Engineer: What surface does this nanobody cover on its target, a bacterial diversity-generating retroelement protein of the bAvd family?

Target: MSSKPNNKRVNSAKDLDVYRFAYDLAMAIFELSKRFPPEEKFALTTQIRRSSRSVCLNLREAWAKRRYQAHFVSKLTDSDGENSETDSSLDFAKDCGYTSAGEHQRWQPNAQTSGACLDKC

Starting binder: EVQLVESGGGLVQPGRSLTLSCAASGFTVSDYVMGWYRQAPGKQRELVAAIFKVFPLYADSVKGRFTISRDNAKNSIYLQMNSLRPEDTALYYCARIGGDDDYDDYVYWGQGTQVTVSS

Analyst: A largely helical face, where the target's hydrophobic Trp63, Phe72, Val73 and Leu76 lie alongside its polar Gln69 and Asp80. The binder covers it with all three CDR loops and part of its framework. Numbering is sequential along each chain, with no antibody scheme applied. Every structure and outcome here is a computed prediction rather than a measurement. Each variant is compared with the template, the best design so far.

Engineer: Does threonine in place of the binder's Val107 reduce predicted binding?

Analyst: No, it increases it, and this variant becomes the template. In CDR3, valine rests against the target's Gln69. Threonine keeps that packing and, with a hydroxyl available, adds a hydrogen bond. The pose shifts: the binder's Tyr37 also hydrogen-bonds to Gln69, while its Ile97 trades a backbone hydrogen bond to that residue for packing against target Gln69 and Val73.

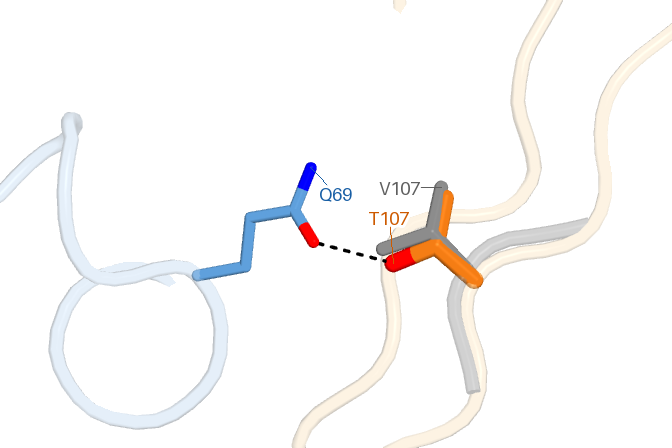
Threonine (orange) in place of Val107 (gray), with the target's Gln69 (blue). The close-ups each come from a single predicted structure, whose polar contacts are dashed; a bond that most other predictions lack is treated as absent in the text.

Engineer: Does aspartate in place of the binder's Gly99 improve binding, or is it a liability?

Analyst: Neither; it's predicted to be about neutral, so the template stays. This CDR3 glycine grazes the target's Ala70 and Val73. Aspartate, in a shifted pose, brushes only Ala70, and its charge finds no partner.

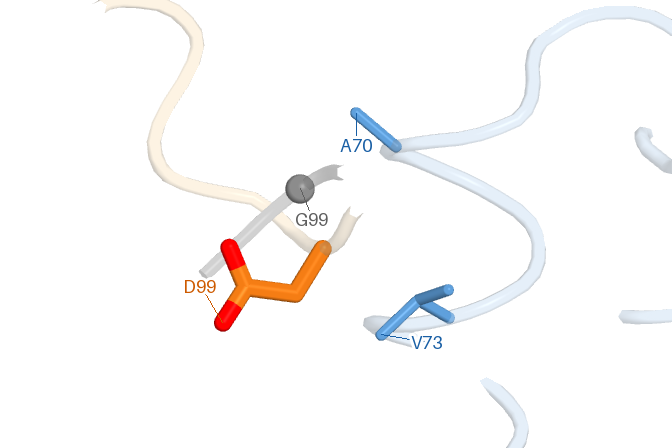
Aspartate in place of Gly99, with target Ala70 and Val73.

Engineer: Does the variant with tryptophan in place of Gly99 retain less affinity than the template?

Analyst: Yes, far less is predicted. Glycine's light touch on the target gives way to no reliable pose at all. I infer that the large indole has too little room.

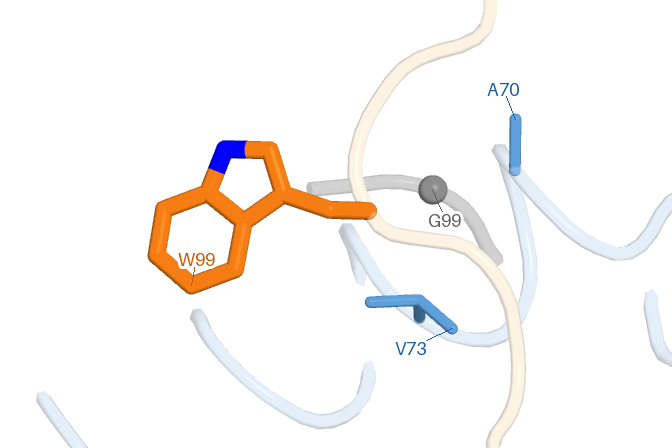
Tryptophan in place of Gly99, overlaid on the template's pose, with target Ala70 and Val73.

Engineer: Does methionine in place of Gly99 reduce binding?

Analyst: Yes, predicted binding falls sharply, and the binder cannot be placed with confidence. Even a flexible side chain may be too long beside target Ala70 and Val73, where the shorter aspartate is tolerated.

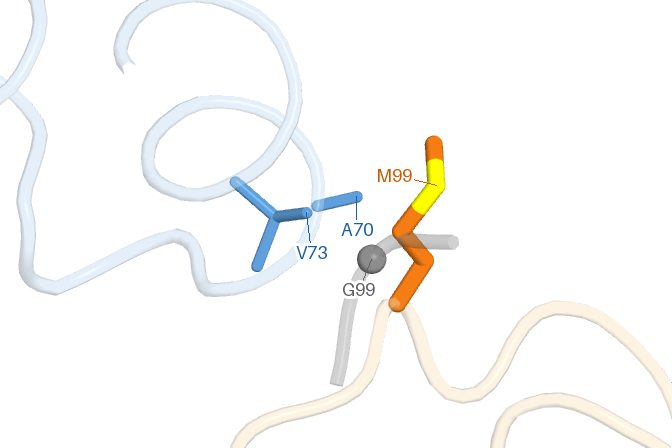
Methionine in place of Gly99, with target Ala70 and Val73.

Engineer: Does leucine in place of the binder's Phe52 improve binding, or is it a liability?

Analyst: It's a severe predicted liability. This CDR2 ring lies against the target's Leu76, Thr77 and Asp80, and with leucine no dependable pose emerges. Both side chains are hydrophobic, so the ring's breadth and flatness probably matter.

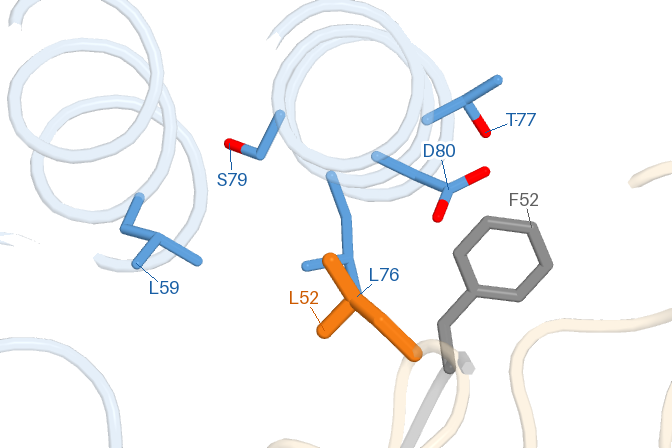
Leucine in place of Phe52, overlaid on the template's pose, with target Leu76, Thr77 and Asp80.

Engineer: With tryptophan in place of Phe55, does the binder retain less affinity?

Analyst: No, it retains about the same predicted affinity, and the edit is not kept. This CDR2 phenylalanine nestles among the target's Val18, Val55, Leu59, Leu76, Ser79, Asp80 and Asn83. Tryptophan keeps all but Ser79 and hydrogen-bonds to Asp80, which also gains a salt bridge from the binder's Lys53. A larger aromatic seems to fit, but the polar additions bring no net benefit.

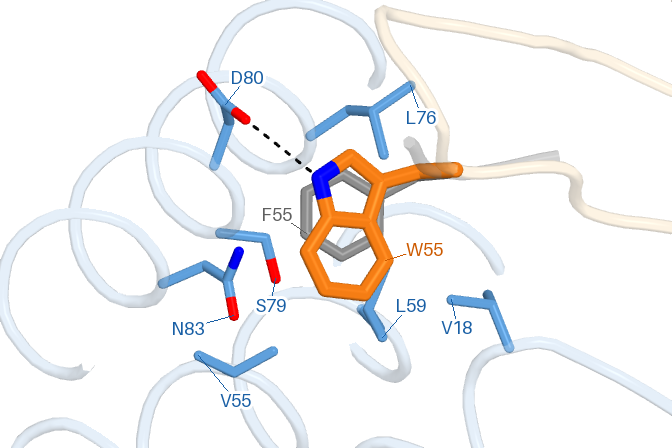
Tryptophan in place of Phe55, with target Val18, Leu59, Leu76 and Asp80.

Engineer: Does isoleucine in place of the binder's Phe52 reduce binding?

Analyst: Yes, it greatly reduces modelled binding. Isoleucine still meets the target's Leu76 and Asp80 but loses Thr77, and the binder adopts a different pose. As with leucine, a branched aliphatic chain appears unable to replace the ring.

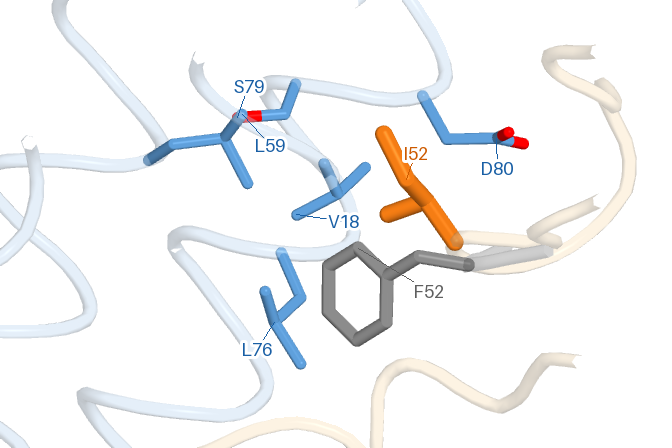
Isoleucine in place of Phe52, with target Leu76 and Asp80.

Engineer: Does methionine in place of the binder's Leu57 help binding or hinder it?

Analyst: Neither; the prediction is about level, and leucine stays. From CDR2 it contacts the target's Trp63, Phe72 and Leu76. Methionine keeps these and reaches target Leu59 as the pose shifts, so this patch seems to accept either hydrophobic chain.

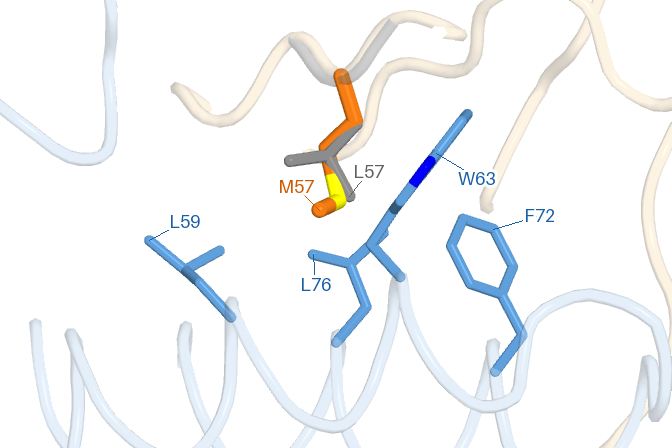
Methionine in place of Leu57, with target Leu59, Trp63, Phe72 and Leu76.

Engineer: With leucine in place of Phe55, does the binder retain less affinity?

Analyst: Yes, its computed affinity is far lower. Phenylalanine spans the target's pocket from Val18 to Asn83, whereas the leucine variant has no trustworthy pose. The smaller side chain may leave that space underfilled.

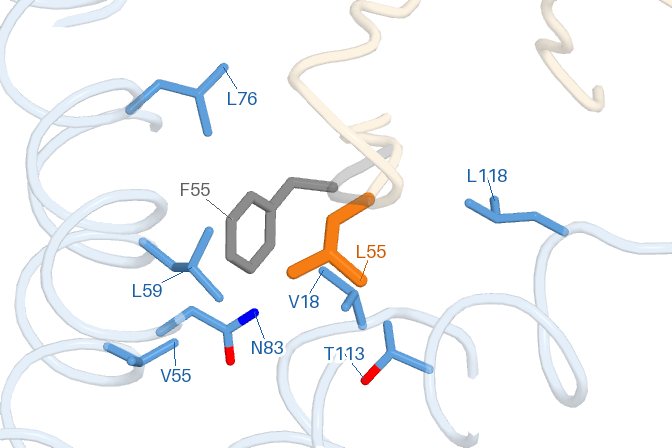
Leucine in place of Phe55, overlaid on the template's pose, with target Val18, Val55, Leu59 and Asn83.

Engineer: Does proline in place of the binder's Phe55 reduce binding?

Analyst: Yes, the predicted loss is large, and the binder's placement becomes uncertain. Proline removes the pocket-filling aromatic ring and constrains the backbone, and either could contribute.

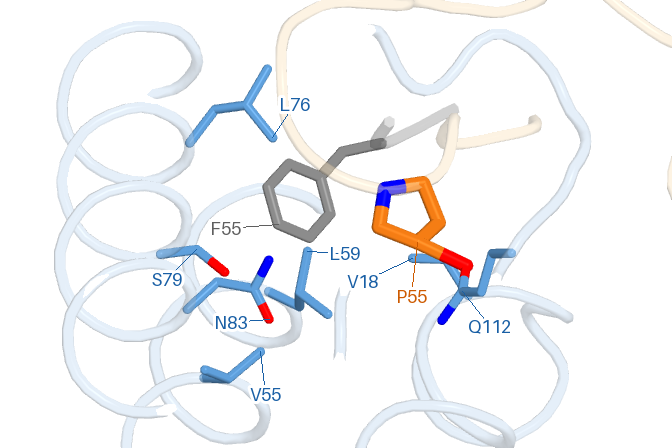
Proline in place of Phe55, with target Val18, Val55, Leu59 and Leu76.

Engineer: Does glycine in place of the binder's Asp105 improve binding, or is it a liability?

Analyst: It improves predicted binding and joins Thr107 in the template. Neither residue at this CDR3 position makes steady contact with the target, so local contacts don't explain the gain. Elsewhere, a salt bridge appears between binder Arg70 and target Asp119. Removing a charge or loosening the loop might act indirectly.

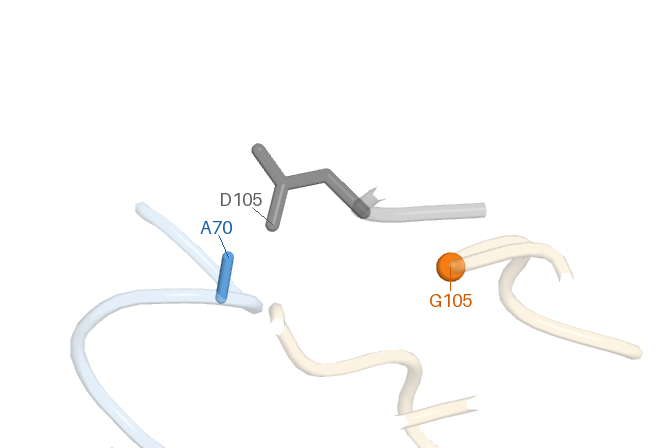
Glycine in place of Asp105, with target Ala70.

Engineer: With valine in place of Phe55, does the binder retain less affinity than this template?

Analyst: Yes, it is expected to retain far less. No convincing pose replaces the one with phenylalanine in the pocket. Valine is hydrophobic but presumably too short to cover the same surface.

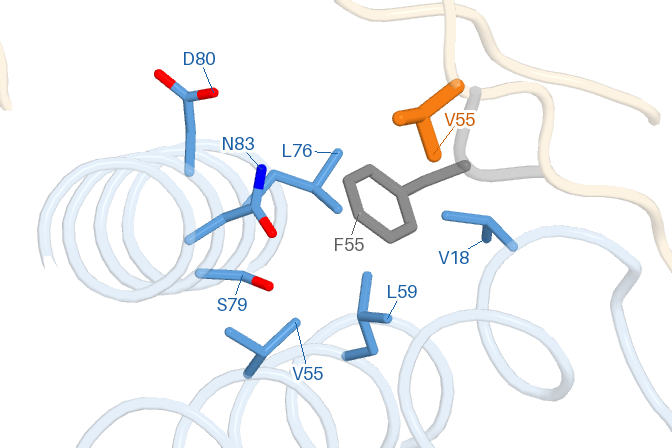
Valine in place of Phe55, with target Val18, Leu59, Ser79 and Asn83.

Engineer: Does proline in place of the binder's Thr107 reduce binding?

Analyst: Yes, it reduces predicted binding. Threonine packs against and hydrogen-bonds to the target's Gln69; proline, lacking a hydroxyl, only skims it. The binder's Tyr37 loses its bond to Gln69 too, while its Phe55 and Ile97 lose packing against target Leu76 and Val73, respectively.

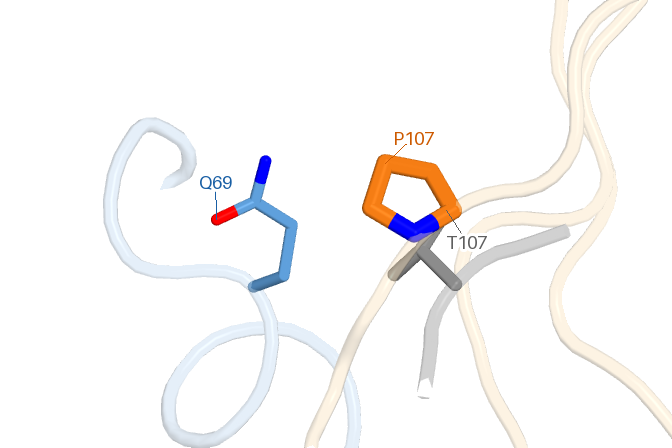
Proline in place of Thr107, with target Gln69.

Engineer: With Gly105 in the template, is methionine in place of Gly99 an improvement or a liability?

Analyst: It's again a major predicted liability. Glycine sits lightly against target Ala70 and Val73, while methionine leaves the pose unresolved. The edit at 105 apparently makes no extra room here.

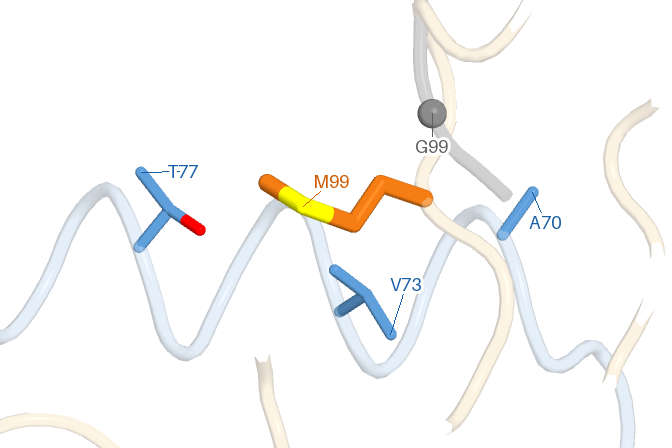
Methionine in place of Gly99, with target Ala70, Val73 and Thr77.

Engineer: With tyrosine in place of Pro56, does the binder retain less affinity?

Analyst: No, it is predicted to hold more, and the edit is carried forward. This CDR2 proline presses against the target's Val18 and Leu118, whereas tyrosine only brushes the target's Leu16, Val18, Thr113 and Ala116. The pose shifts, binder Val54 settles against target Asn110, and binder Arg70 loses its salt bridge. Tyrosine's faint contacts hardly explain the gain, which may come from repositioning the loop.

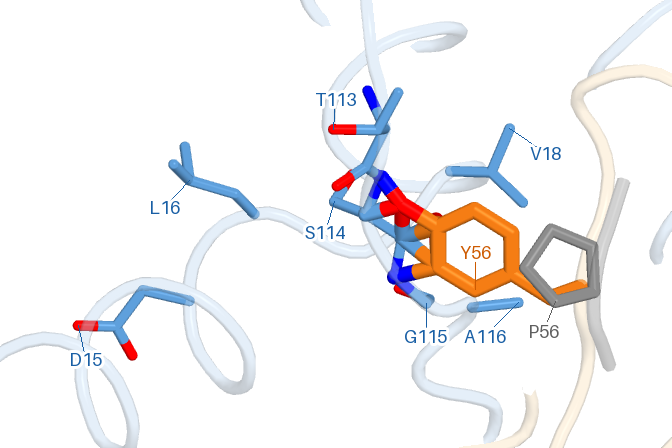
Tyrosine in place of Pro56, with target Leu16, Val18, Thr113 and Ala116.

Engineer: Does serine in place of the binder's Phe55 reduce binding?

Analyst: Yes, modelled binding drops steeply. The ring's broad packing dwindles to glancing contact with the target's Val18, Leu59 and Leu76. The pose shifts, and binder Leu57 loses its packing against Leu76. A small polar side chain seems poorly matched to this partly hydrophobic pocket.

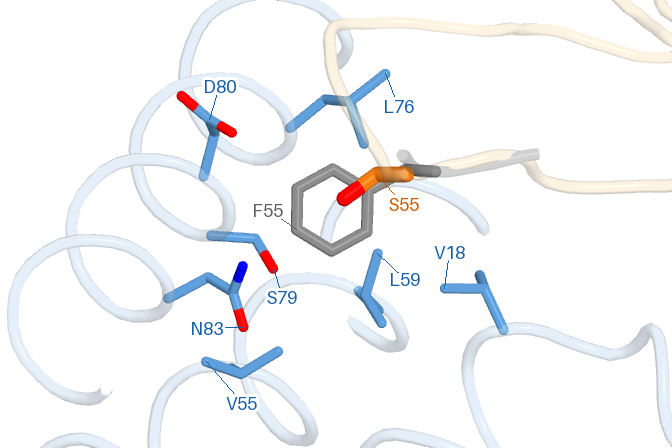
Serine in place of Phe55, with target Val18, Leu59 and Leu76.

Engineer: Does glycine in place of the binder's Lys53 improve binding, or is it a liability?

Analyst: It's a predicted liability. This CDR2 lysine only just reaches the target's Asp80; glycine has no lasting contact, and the pose shifts. So slight a contact explains little, but lysine may offer charge attraction or a steadier backbone.

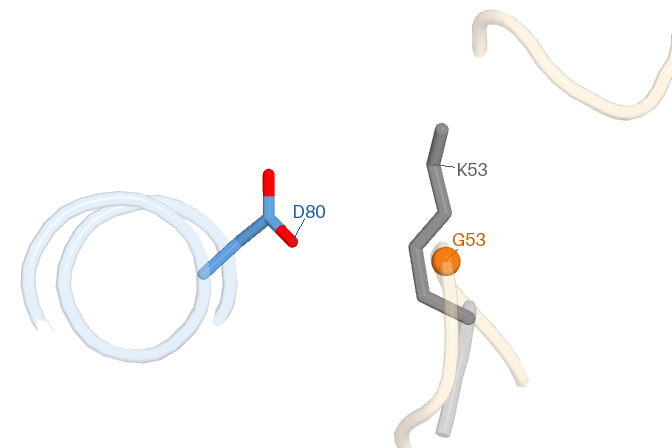
Glycine in place of Lys53, with target Asp80.

Engineer: With serine in place of Thr107, does the binder retain less affinity?

Analyst: No, computed affinity is about the same, and threonine stays. Serine gives up packing against the target's Gln69 but preserves the hydrogen bond. Since valine and proline both fare worse than threonine, the hydroxyl looks like the useful feature.

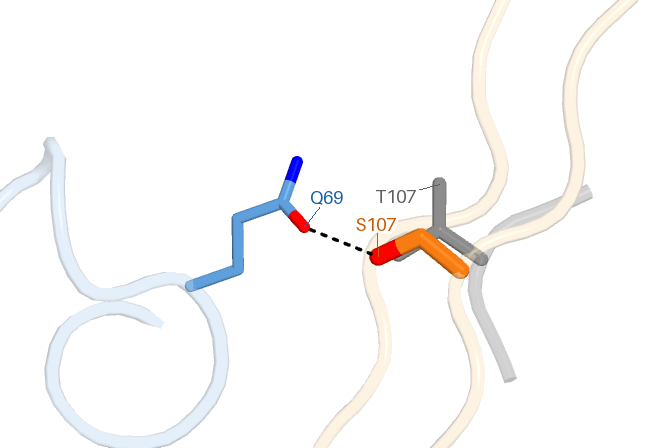
Serine in place of Thr107, with target Gln69.

Engineer: Which design is best overall?

Analyst: The one with threonine in place of Val107, glycine in place of Asp105 and tyrosine in place of Pro56. Its predicted binding is far better than the starting binder's, and its interface is modelled with confidence.

Final binder: EVQLVESGGGLVQPGRSLTLSCAASGFTVSDYVMGWYRQAPGKQRELVAAIFKVFYLYADSVKGRFTISRDNAKNSIYLQMNSLRPEDTALYYCARIGGDDDYDGYTYWGQGTQVTVSS

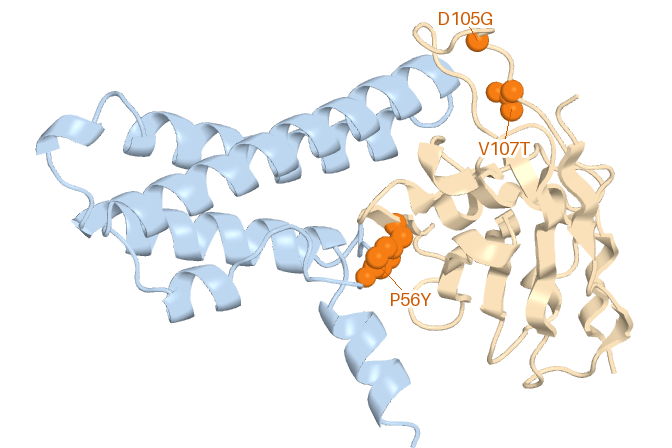
The final complex, with the target pale blue, the binder pale orange and the side chains that differ from the start as orange spheres.

Engineer: What does this target want from a binder?

Analyst: The predictions favor aromatic anchors in CDR2: phenylalanine at binder position 52, against target Leu76, Thr77 and Asp80, and phenylalanine or tryptophan at 55, in the pocket by target Val18 and Leu59. Leucine or methionine suits binder position 57. The binder's Val33, Leu47, Ala50, Ala59 and Ile97 complete the hydrophobic cover, though no variant tests them.

They also favor a small hydroxyl side chain at binder position 107, facing target Gln69, which binder Tyr37 engages as well. Tyrosine at 56, glycine at 105 and the existing lysine at 53 are preferred in the binder, for less certain reasons. They argue against non-aromatic replacements at 52 or 55, long or bulky side chains at 99, glycine at 53 and proline at 107.